# Side-chain changes in a nanobody against a BrnT family toxin

The target is a bacterial BrnT family toxin.

Target sequence: MIDLHRVEGFEWDPGNARKNEKHGVTQAEAEQIFVNEPLLLLADDKHSHREARFYALGKTNEERLLHISFTFRGNGTRIRIISARPMHRKERSIYEQKTP

Starting nanobody, numbered sequentially like the target: QVQLVESGGGLVQAGGSLRLSCAASGFTVSTYRMYWYRQAPGKEREWVAAIYRSGGSTRYADSVKGRFTISRDNAKNTVYLQMNSLKPEDTAVYYCNVLADDSSGRVRGYWGQGTQVTVSA

Backbone model:
């Protein structure tokens, strides 16, 4: 079970800050999905060869539905967002079906 | 600004009970997931319990499951940890924690100063 209980904050550096802007997703928007509910967390086995990677499906404070690819840093105390984008149609269907 | 203040710690015999409180200001406790952690001397801080925003669902570390209960009182803007059947191994400073928006919309983690719980054999 993937859980955020150790998370204290987010790790931003030039490498991830610029990538997320190309989808029109701000750092604030990307962070917000982790405090809003519902939030679906999934392992990314396809990309977890050297470092465990995960997906998040969640929503911003303004109800924007995002897909976030991320990893944990600092022994689980920080989230480093790898990419953030709007959900695709299939992801949106999964998210809406798994939320009450 | 976000503040968390823990209280209710003390000295208690093994098998006893304590109720910890985490008074929050600067946000509404029902808006975010909230957590209890503990840290024994010389050890890393470890997660104990979580209470979720939606439906108030709860989760617990295996070491405390069945003995501890996290709850909240929205009218008092306070989160509680009811600790029953206490063991010497539960001796630690207990902290509450929240990951929450600040006024700029950015998300940050906040911690209280902690409350000491000591369980004597």
């Amino acid at each position: 079970m993937i859980d955020l209980h150790r998370v204290e904050g987010f790790e931003w550096d030039p490498g991830n800050a610029r990538k997320n802007e190309k989808h029109g997703v701000t750092q604030a928007e990307a962070e917000q999905i982790f405090v809003n509910e519902p939030l679906l967390l999934l392992a990314d086995d396809k990309h977890s060869h050297r470092e465990a990677r995960f997906y998040a499906l969640g929503k911003t404070n303004e109800e924007r539905l995002l897909h976030i690819s991320f990893t944990f840093r600092g022994n689980g105390t920080r989230i480093r967002i790898i990419s953030a984008r709007p959900m695709h149609r299939k992801e949106r269907s999964i998210y809406e079906q798994k939320t009450p | 600004q976000v503040q968390l203040v823990e209280s209710g710690g003390g000295l208690v015999q093994a098998g006893g009970s304590l109720r910890l409180s985490c008074a929050a200001s600067g946000f509404t406790v029902s808006t975010y997931r909230m957590y209890w952690y503990r840290q024994a001397p010389g050890k890393e801080r470890e997660w104990v319990a979580a209470i979720y925003r939606s439906g108030g669902s709860t989760r617990y570390a295996d070491s405390v499951k069945g003995r501890f209960t996290i709850s909240r009182d929205n009218a008092k803007n306070t989160v509680y940890l009811q600790m029953n059947s206490l063991k010497p191994e539960d001796t630690a400073v207990y902290y509450c924690n929240v990951l929450a928006d600040d006024s700029s919309g950015r998300v940050r983690g906040y911690w209280g100063q902690g409350t000491q719980v000591t369980v004597s054999a």

All structures and binding effects here are computed rather than measured, and they may be mistaken.

## CDR2 and the neighbouring loops

The Tyr52→Ala variant is thought to leave the binder about as able to bind the target. In CDR2, Tyr52 hydrogen-bonds to target Asp3, whereas alanine makes no lasting contact, so that bond appears dispensable. The starting design remains the running best.

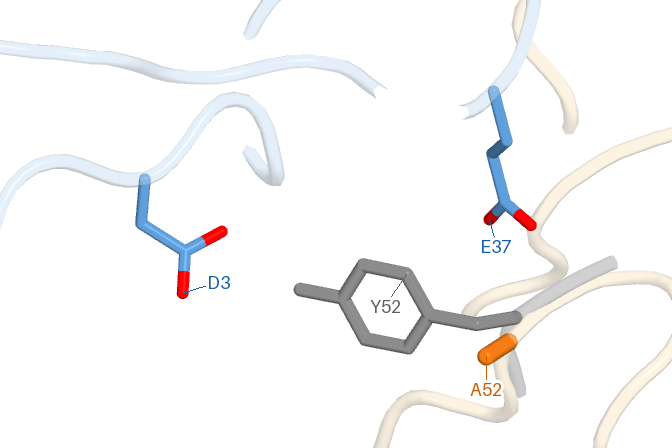
Tyr52→Ala near target Asp3 and Glu37, with the old side chain gray, the new one orange and target residues blue. Only one of the repeated predictions is pictured each time, with dashes for its possible hydrogen bonds; the text goes by what most predictions agree on, which may be fewer bonds.

Together, Arg33→Lys, Tyr35→Phe, Tyr52→Asn and Arg106→Lys are predicted to be strongly detrimental to binding. No reliable complex emerges, and the changes are dropped. In the running best, CDR1 Arg33 bonds to the backbone of target Phe34, Tyr35 rests on target His5, and CDR3 Arg106 pairs with target Glu31 while bonding to Gln27. Lysine keeps the charge but lacks arginine's broad hydrogen-bonding group, which may matter, although no change is isolated.

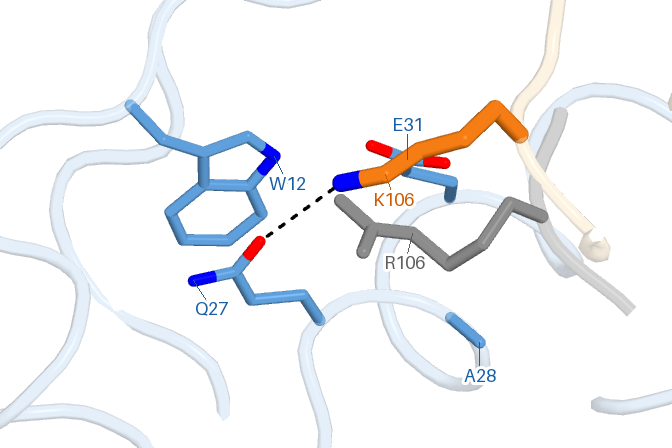
Arg106→Lys with target Trp12, Gln27, Ala28 and Glu31.

The binder with Ser54→Gly is expected to roughly match the running best. Glycine loses the hydrogen bonds that CDR2 Ser54 makes to target Glu37, but binder Arg33 gains a salt bridge with that glutamate, perhaps compensating. Serine stays.

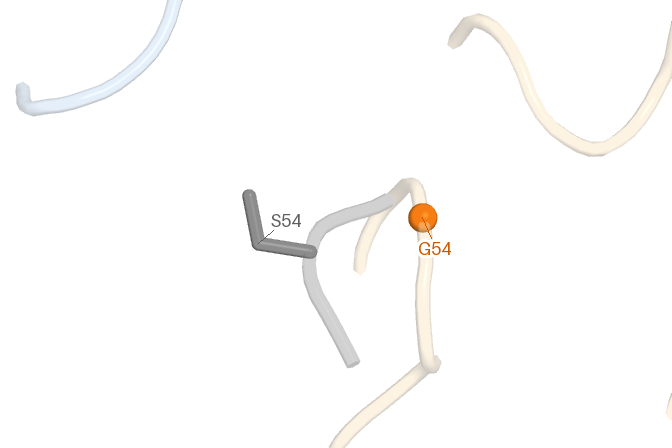
Ser54→Gly, with the old binder laid onto the new pose and no target residue near enough to draw.

With Tyr32→Trp, Arg33→His and Val107→Trp, predicted recognition of the target is far poorer than in the running best. The variant has no dependable placement and is discarded. Binder Tyr32 ordinarily lies against target Val35, while CDR3 Val107 nestles among target Phe10, Glu31, Gln32 and Val35. Tryptophan may be too large for that space, and histidine may be too short to replace Arg33.

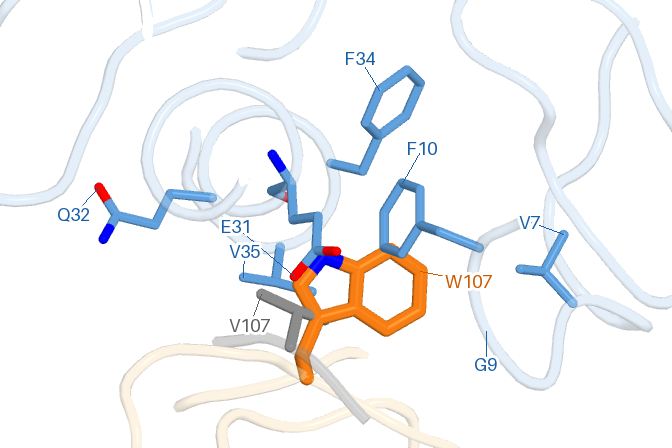
Val107→Trp among target residues including Phe10, Glu31, Gln32 and Val35.

The Ser54→Lys variant is thought to bind about as well as the running best and is not retained. Lysine preserves the backbone bond to target Glu37 and trades serine's side-chain bond for contact with target Pro100. As with glycine, the hydroxyl seems unnecessary.

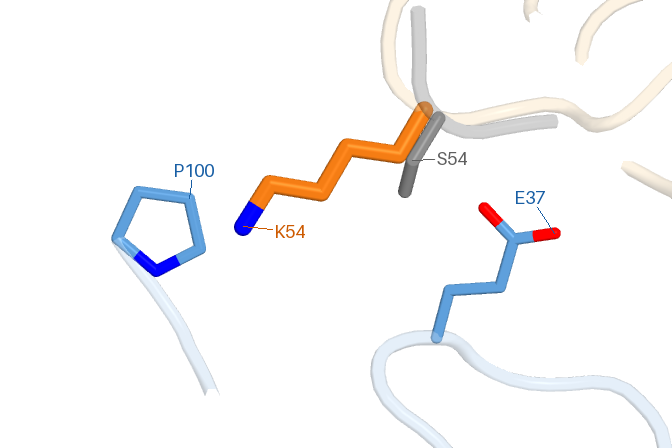
Ser54→Lys with target Glu37 and Pro100.

## The surface around target Gln32 and Val35

For binding to the target, Asp101→Ser is predicted to be beneficial, and it enters the running best. CDR3 Asp101 hydrogen-bonds to target Asn61, whereas serine only grazes Gln32, Val35 and Asn61. These contacts do not explain the gain. One possibility is that removing a negative charge helps beside a surface bearing several glutamates.

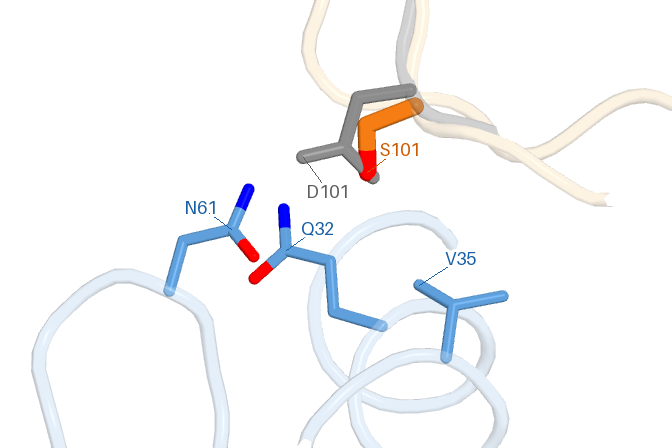
Asp101→Ser with target Gln32, Val35 and Asn61.

The binder with Tyr35→Arg, Arg53→Trp and Gly109→Ala is expected to outbind the running best, and all three changes are carried forward. Arg35 still lies on target His5 and adds bonds to the backbone of His5 and Val7. In CDR2, Trp53 gives up a backbone bond to target Glu37 but spreads across Val35, Glu37 and Leu39, plausibly covering exposed nonpolar surface. CDR3 Ala109 loses glycine's backbone bond to target Glu8. Elsewhere, binder Arg33 gains contact with target Leu4, and Tyr32 leaves target Val35. The benefit cannot be assigned to any one change.

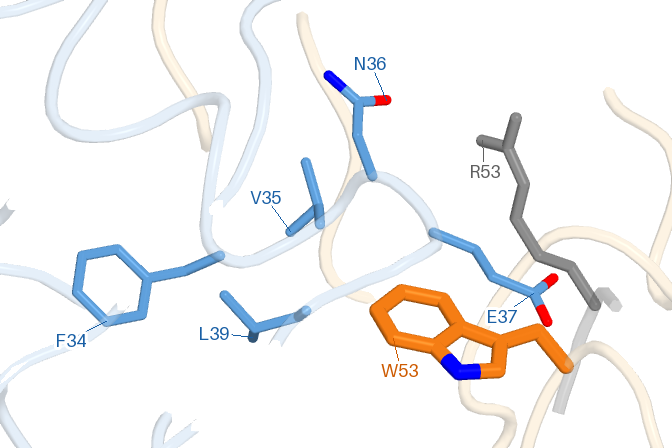
Arg53→Trp with target Phe34, Val35, Asn36, Glu37 and Leu39.

In the Gly105→Trp variant, modelled recognition of the target is poorer than in the running best. Tryptophan keeps this CDR3 position's backbone bond to target Gln32 and adds contact with Asn61 and Glu62, so lost contacts do not account for the decline. The loop may need glycine's flexibility, or the ring may suit these polar neighbours poorly. Glycine stays.

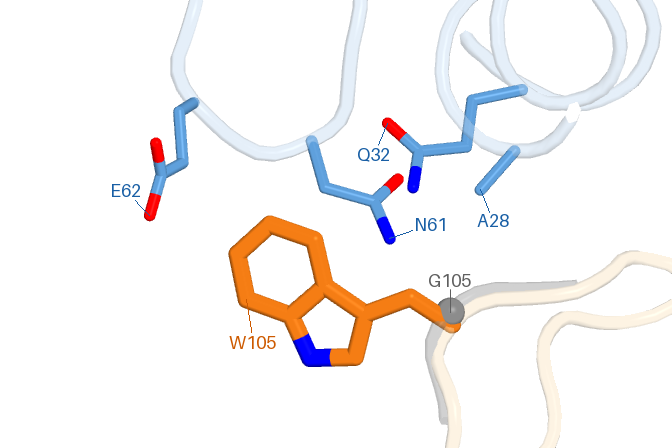
Gly105→Trp with target Ala28, Gln32, Asn61 and Glu62.

The variant with Thr31→Ser, Tyr32→Lys, Arg59→Tyr and Leu99→Asn is thought to be better able to bind the target, and it becomes the running best. In CDR1, where neither old residue holds a stable contact, Ser31 brushes target Val35 and Lys32 bonds to its backbone. CDR3 Asn99 replaces leucine's packing on target Val7 with a bond to the backbone of Glu8. CDR2 Tyr59 abandons arginine's salt bridge with target Asp3 to lie on His5, and binder Tyr52 likewise switches from Asp3 to His5. Bonding to exposed backbone and enclosing the histidine may both help, though their effects are not separated.

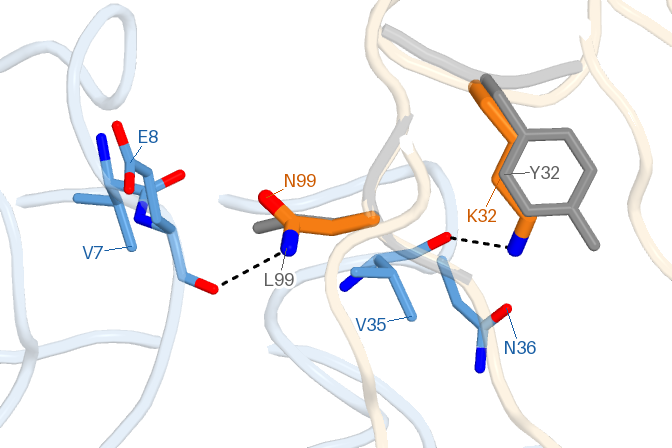
Leu99→Asn and Tyr32→Lys with target Val7, Glu8, Val35 and Asn36.

In combination, Tyr59→Ser, Arg106→Ile and Val107→Leu are predicted to be severely detrimental. No credible binding arrangement is found, and none is kept. Serine lacks the ring that meets target His5, and isoleucine cannot form a salt bridge with target Glu31. Leucine remains nonpolar, but its longer shape may fit valine's site badly. Any of these could contribute.

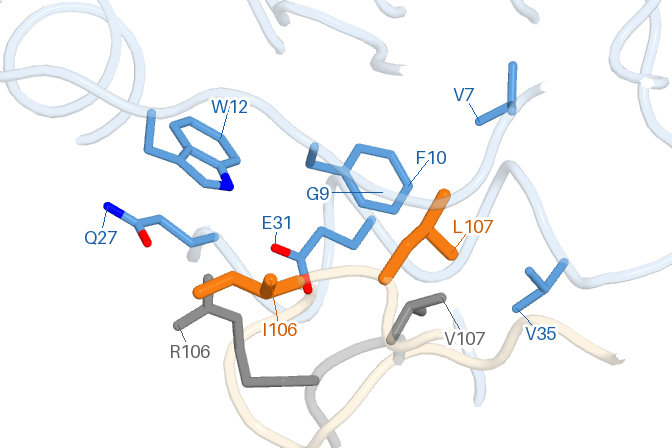
Val107→Leu and Arg106→Ile, laid onto the earlier design's pose, with target residues including Phe10, Gln27, Glu31 and Val35.

## Target His5 and the adjoining contacts

The binder with Arg35→Tyr, Tyr52→Asn, Tyr59→Trp and Gly105→Asp is expected to underperform the running best by a wide margin and is set aside. Tyr35 and Trp59 still touch target His5, but Tyr35 keeps only the Leu4 bond from arginine's links to the target backbone, and Asn52 loses tyrosine's hold on His5. Asp105 retains the backbone bond to target Gln32 while bringing negative charge near the target's glutamates. Binder Trp53 also leaves target Val35, and Ser54 releases target Glu37. Although Asn99 gains a bond to target Val7, the pattern suggests a broad loosening of CDR2.

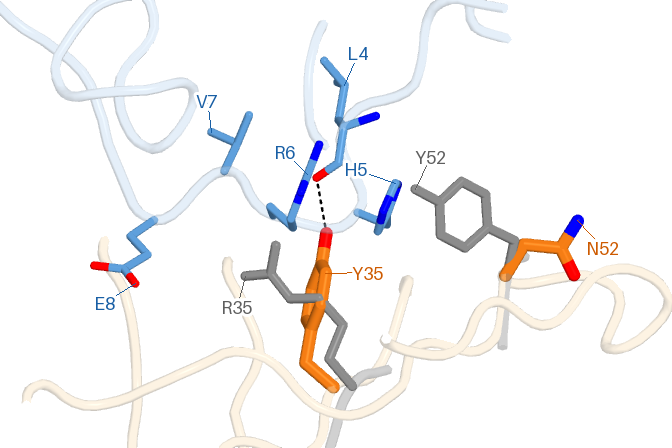
Arg35→Tyr and Tyr52→Asn with target Leu4 through Glu8.

With Ser31→Thr, Asn99→Asp, Ser101→Tyr and Val107→Thr, predicted recognition is much poorer than in the running best. The complex cannot be modelled with confidence, and the set is rejected. Thr31 alters only a glancing contact, but Asp99 would put a negative charge beside target Glu8. Tyr101 adds bulk where serine now bonds to target Asn61, and Thr107 brings a hydroxyl toward target Phe10 and Val35. The individual costs are unknown.

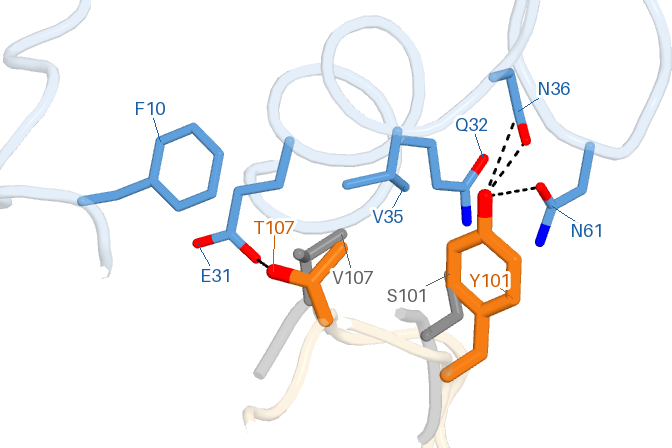
Val107→Thr and Ser101→Tyr with target residues including Phe10, Gln32, Val35 and Asn61.

The variant with Lys32→Tyr, Tyr52→Leu, Trp53→Arg and Tyr59→Arg is thought to be less able to bind the target and is not adopted. Tyr32 loses the bond to the backbone of target Val35, and Leu52 leaves target His5, although Arg59 still touches it. Arg53 bonds to target Asn36 and Glu37 but no longer covers Val35 and Leu39. Binder Arg33 also loses target Leu4 and Phe34, while Asn99 shifts its bond from target Glu8 to Val7. The new polar contacts apparently do not offset the combined losses.

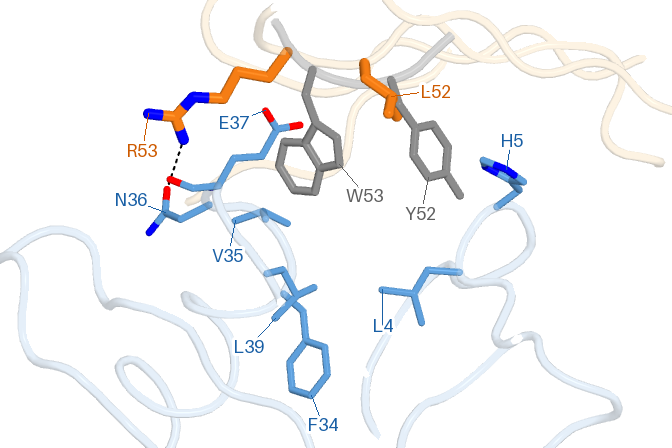
Trp53→Arg and Tyr52→Leu with target residues including His5, Val35, Asn36, Glu37 and Leu39.

For binding, Arg35→Val is predicted to be roughly neutral, so arginine stays. Valine only skims target His5 and loses the bonds to the backbone of Leu4, His5 and Val7. Other binder residues may compensate: Tyr52 bonds to the backbone of target Leu4, Asn99 moves its bond from target Glu8 to Val7, and Ala109 settles against Glu8. Arginine's extensive network therefore seems replaceable.

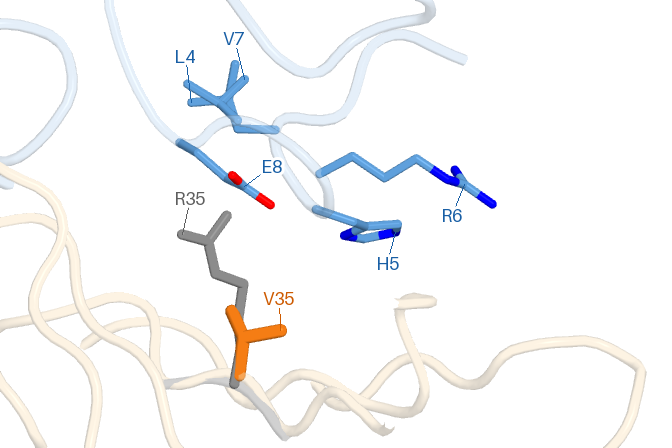
Arg35→Val with target Leu4 through Glu8.

## CDR3 against the target helix

The binder with Val107→Lys is expected to fall far short of the running best, and no trustworthy complex is obtained. Valine fits among target Phe10, Glu31, Gln32 and Val35, with its backbone bonded to Glu31. A long, charged side chain probably cannot be accommodated there, even with a glutamate nearby. This change stands alone, so it directly implicates the position, and valine is retained.

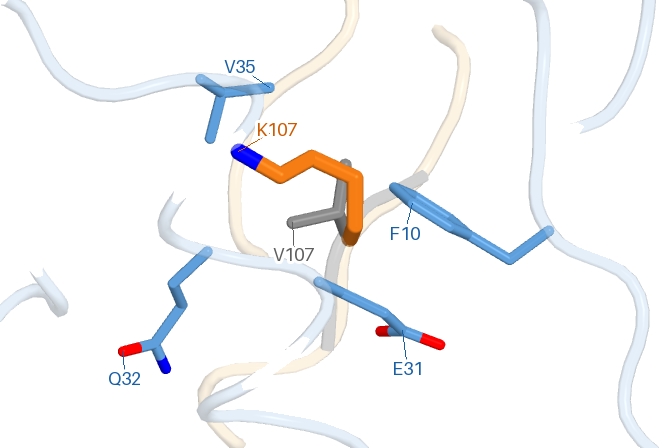
Val107→Lys, laid onto the earlier design's pose, with target Phe10, Glu31, Gln32 and Val35.

With Gly55→Arg, Gly105→Ala, Arg106→Ser and Val107→Thr, predicted recognition is far poorer than in the running best. The variant's placement is unresolved, and it is dropped. Arg55 adds bulk where CDR2 only grazes target Glu37, and Ala105 may restrict the CDR3 backbone. Ser106 cannot reproduce the salt bridge to target Glu31, and Thr107 makes a nonpolar contact more polar. Disruption along the helix is plausible, but no single cause is established.

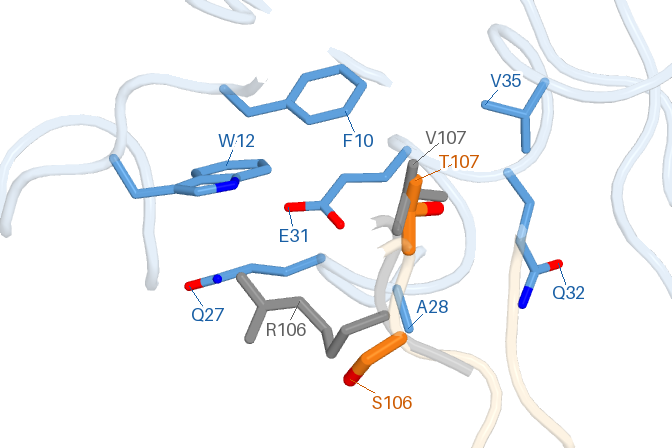
Val107→Thr and Arg106→Ser with target residues including Phe10, Gln27, Ala28, Glu31 and Val35.

## The whole interface

The best design overall carries Thr31→Ser, Tyr32→Lys, Tyr35→Arg, Arg53→Trp, Arg59→Tyr, Leu99→Asn, Asp101→Ser and Gly109→Ala. It is predicted to bind far better than the starting nanobody, with a confidently modelled interface.

Final sequence: QVQLVESGGGLVQAGGSLRLSCAASGFTVSSKRMRWYRQAPGKEREWVAAIYWSGGSTYYADSVKGRFTISRDNAKNTVYLQMNSLKPEDTAVYYCNVNASDSSGRVRAYWGQGTQVTVSA

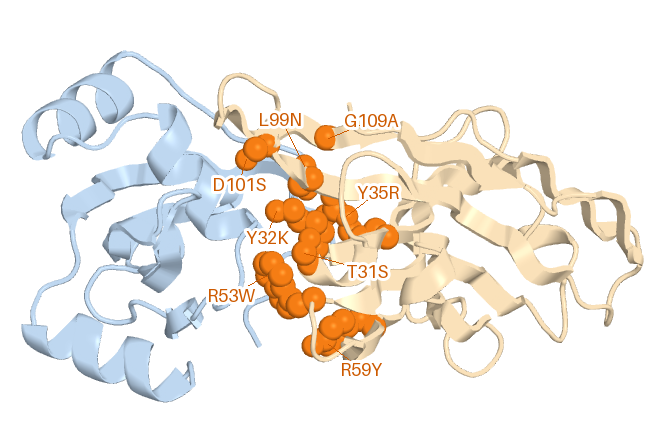
The final complex, with the target pale blue, the binder pale orange and side chains that differ from the start as orange spheres.

The predictions favor a compact, nonpolar valine at binder position 107, against target Phe10 and the helix bearing Glu31, Gln32 and Val35. Every variant replacing it fares far worse, though only lysine is tested alone. Around it, they favor glycine over tryptophan at 105, serine over aspartate at 101, and arginine at 106 for target Gln27 and Glu31. The support for Arg106, like that for Arg33 at target Phe34, comes only from combined changes.

Also on grouped evidence, the predictions favor Trp53 over target Val35 and Leu39, Tyr52 and Tyr59 around target His5, and Lys32 and Asn99 as hydrogen-bond partners for the target backbone. Binder positions 35 and 54 tolerate some substitution, and contact with target Asp3 appears optional. They weigh against charge at 107, bulk at 105 and, more tentatively, acidic CDR3 side chains near the target's glutamates.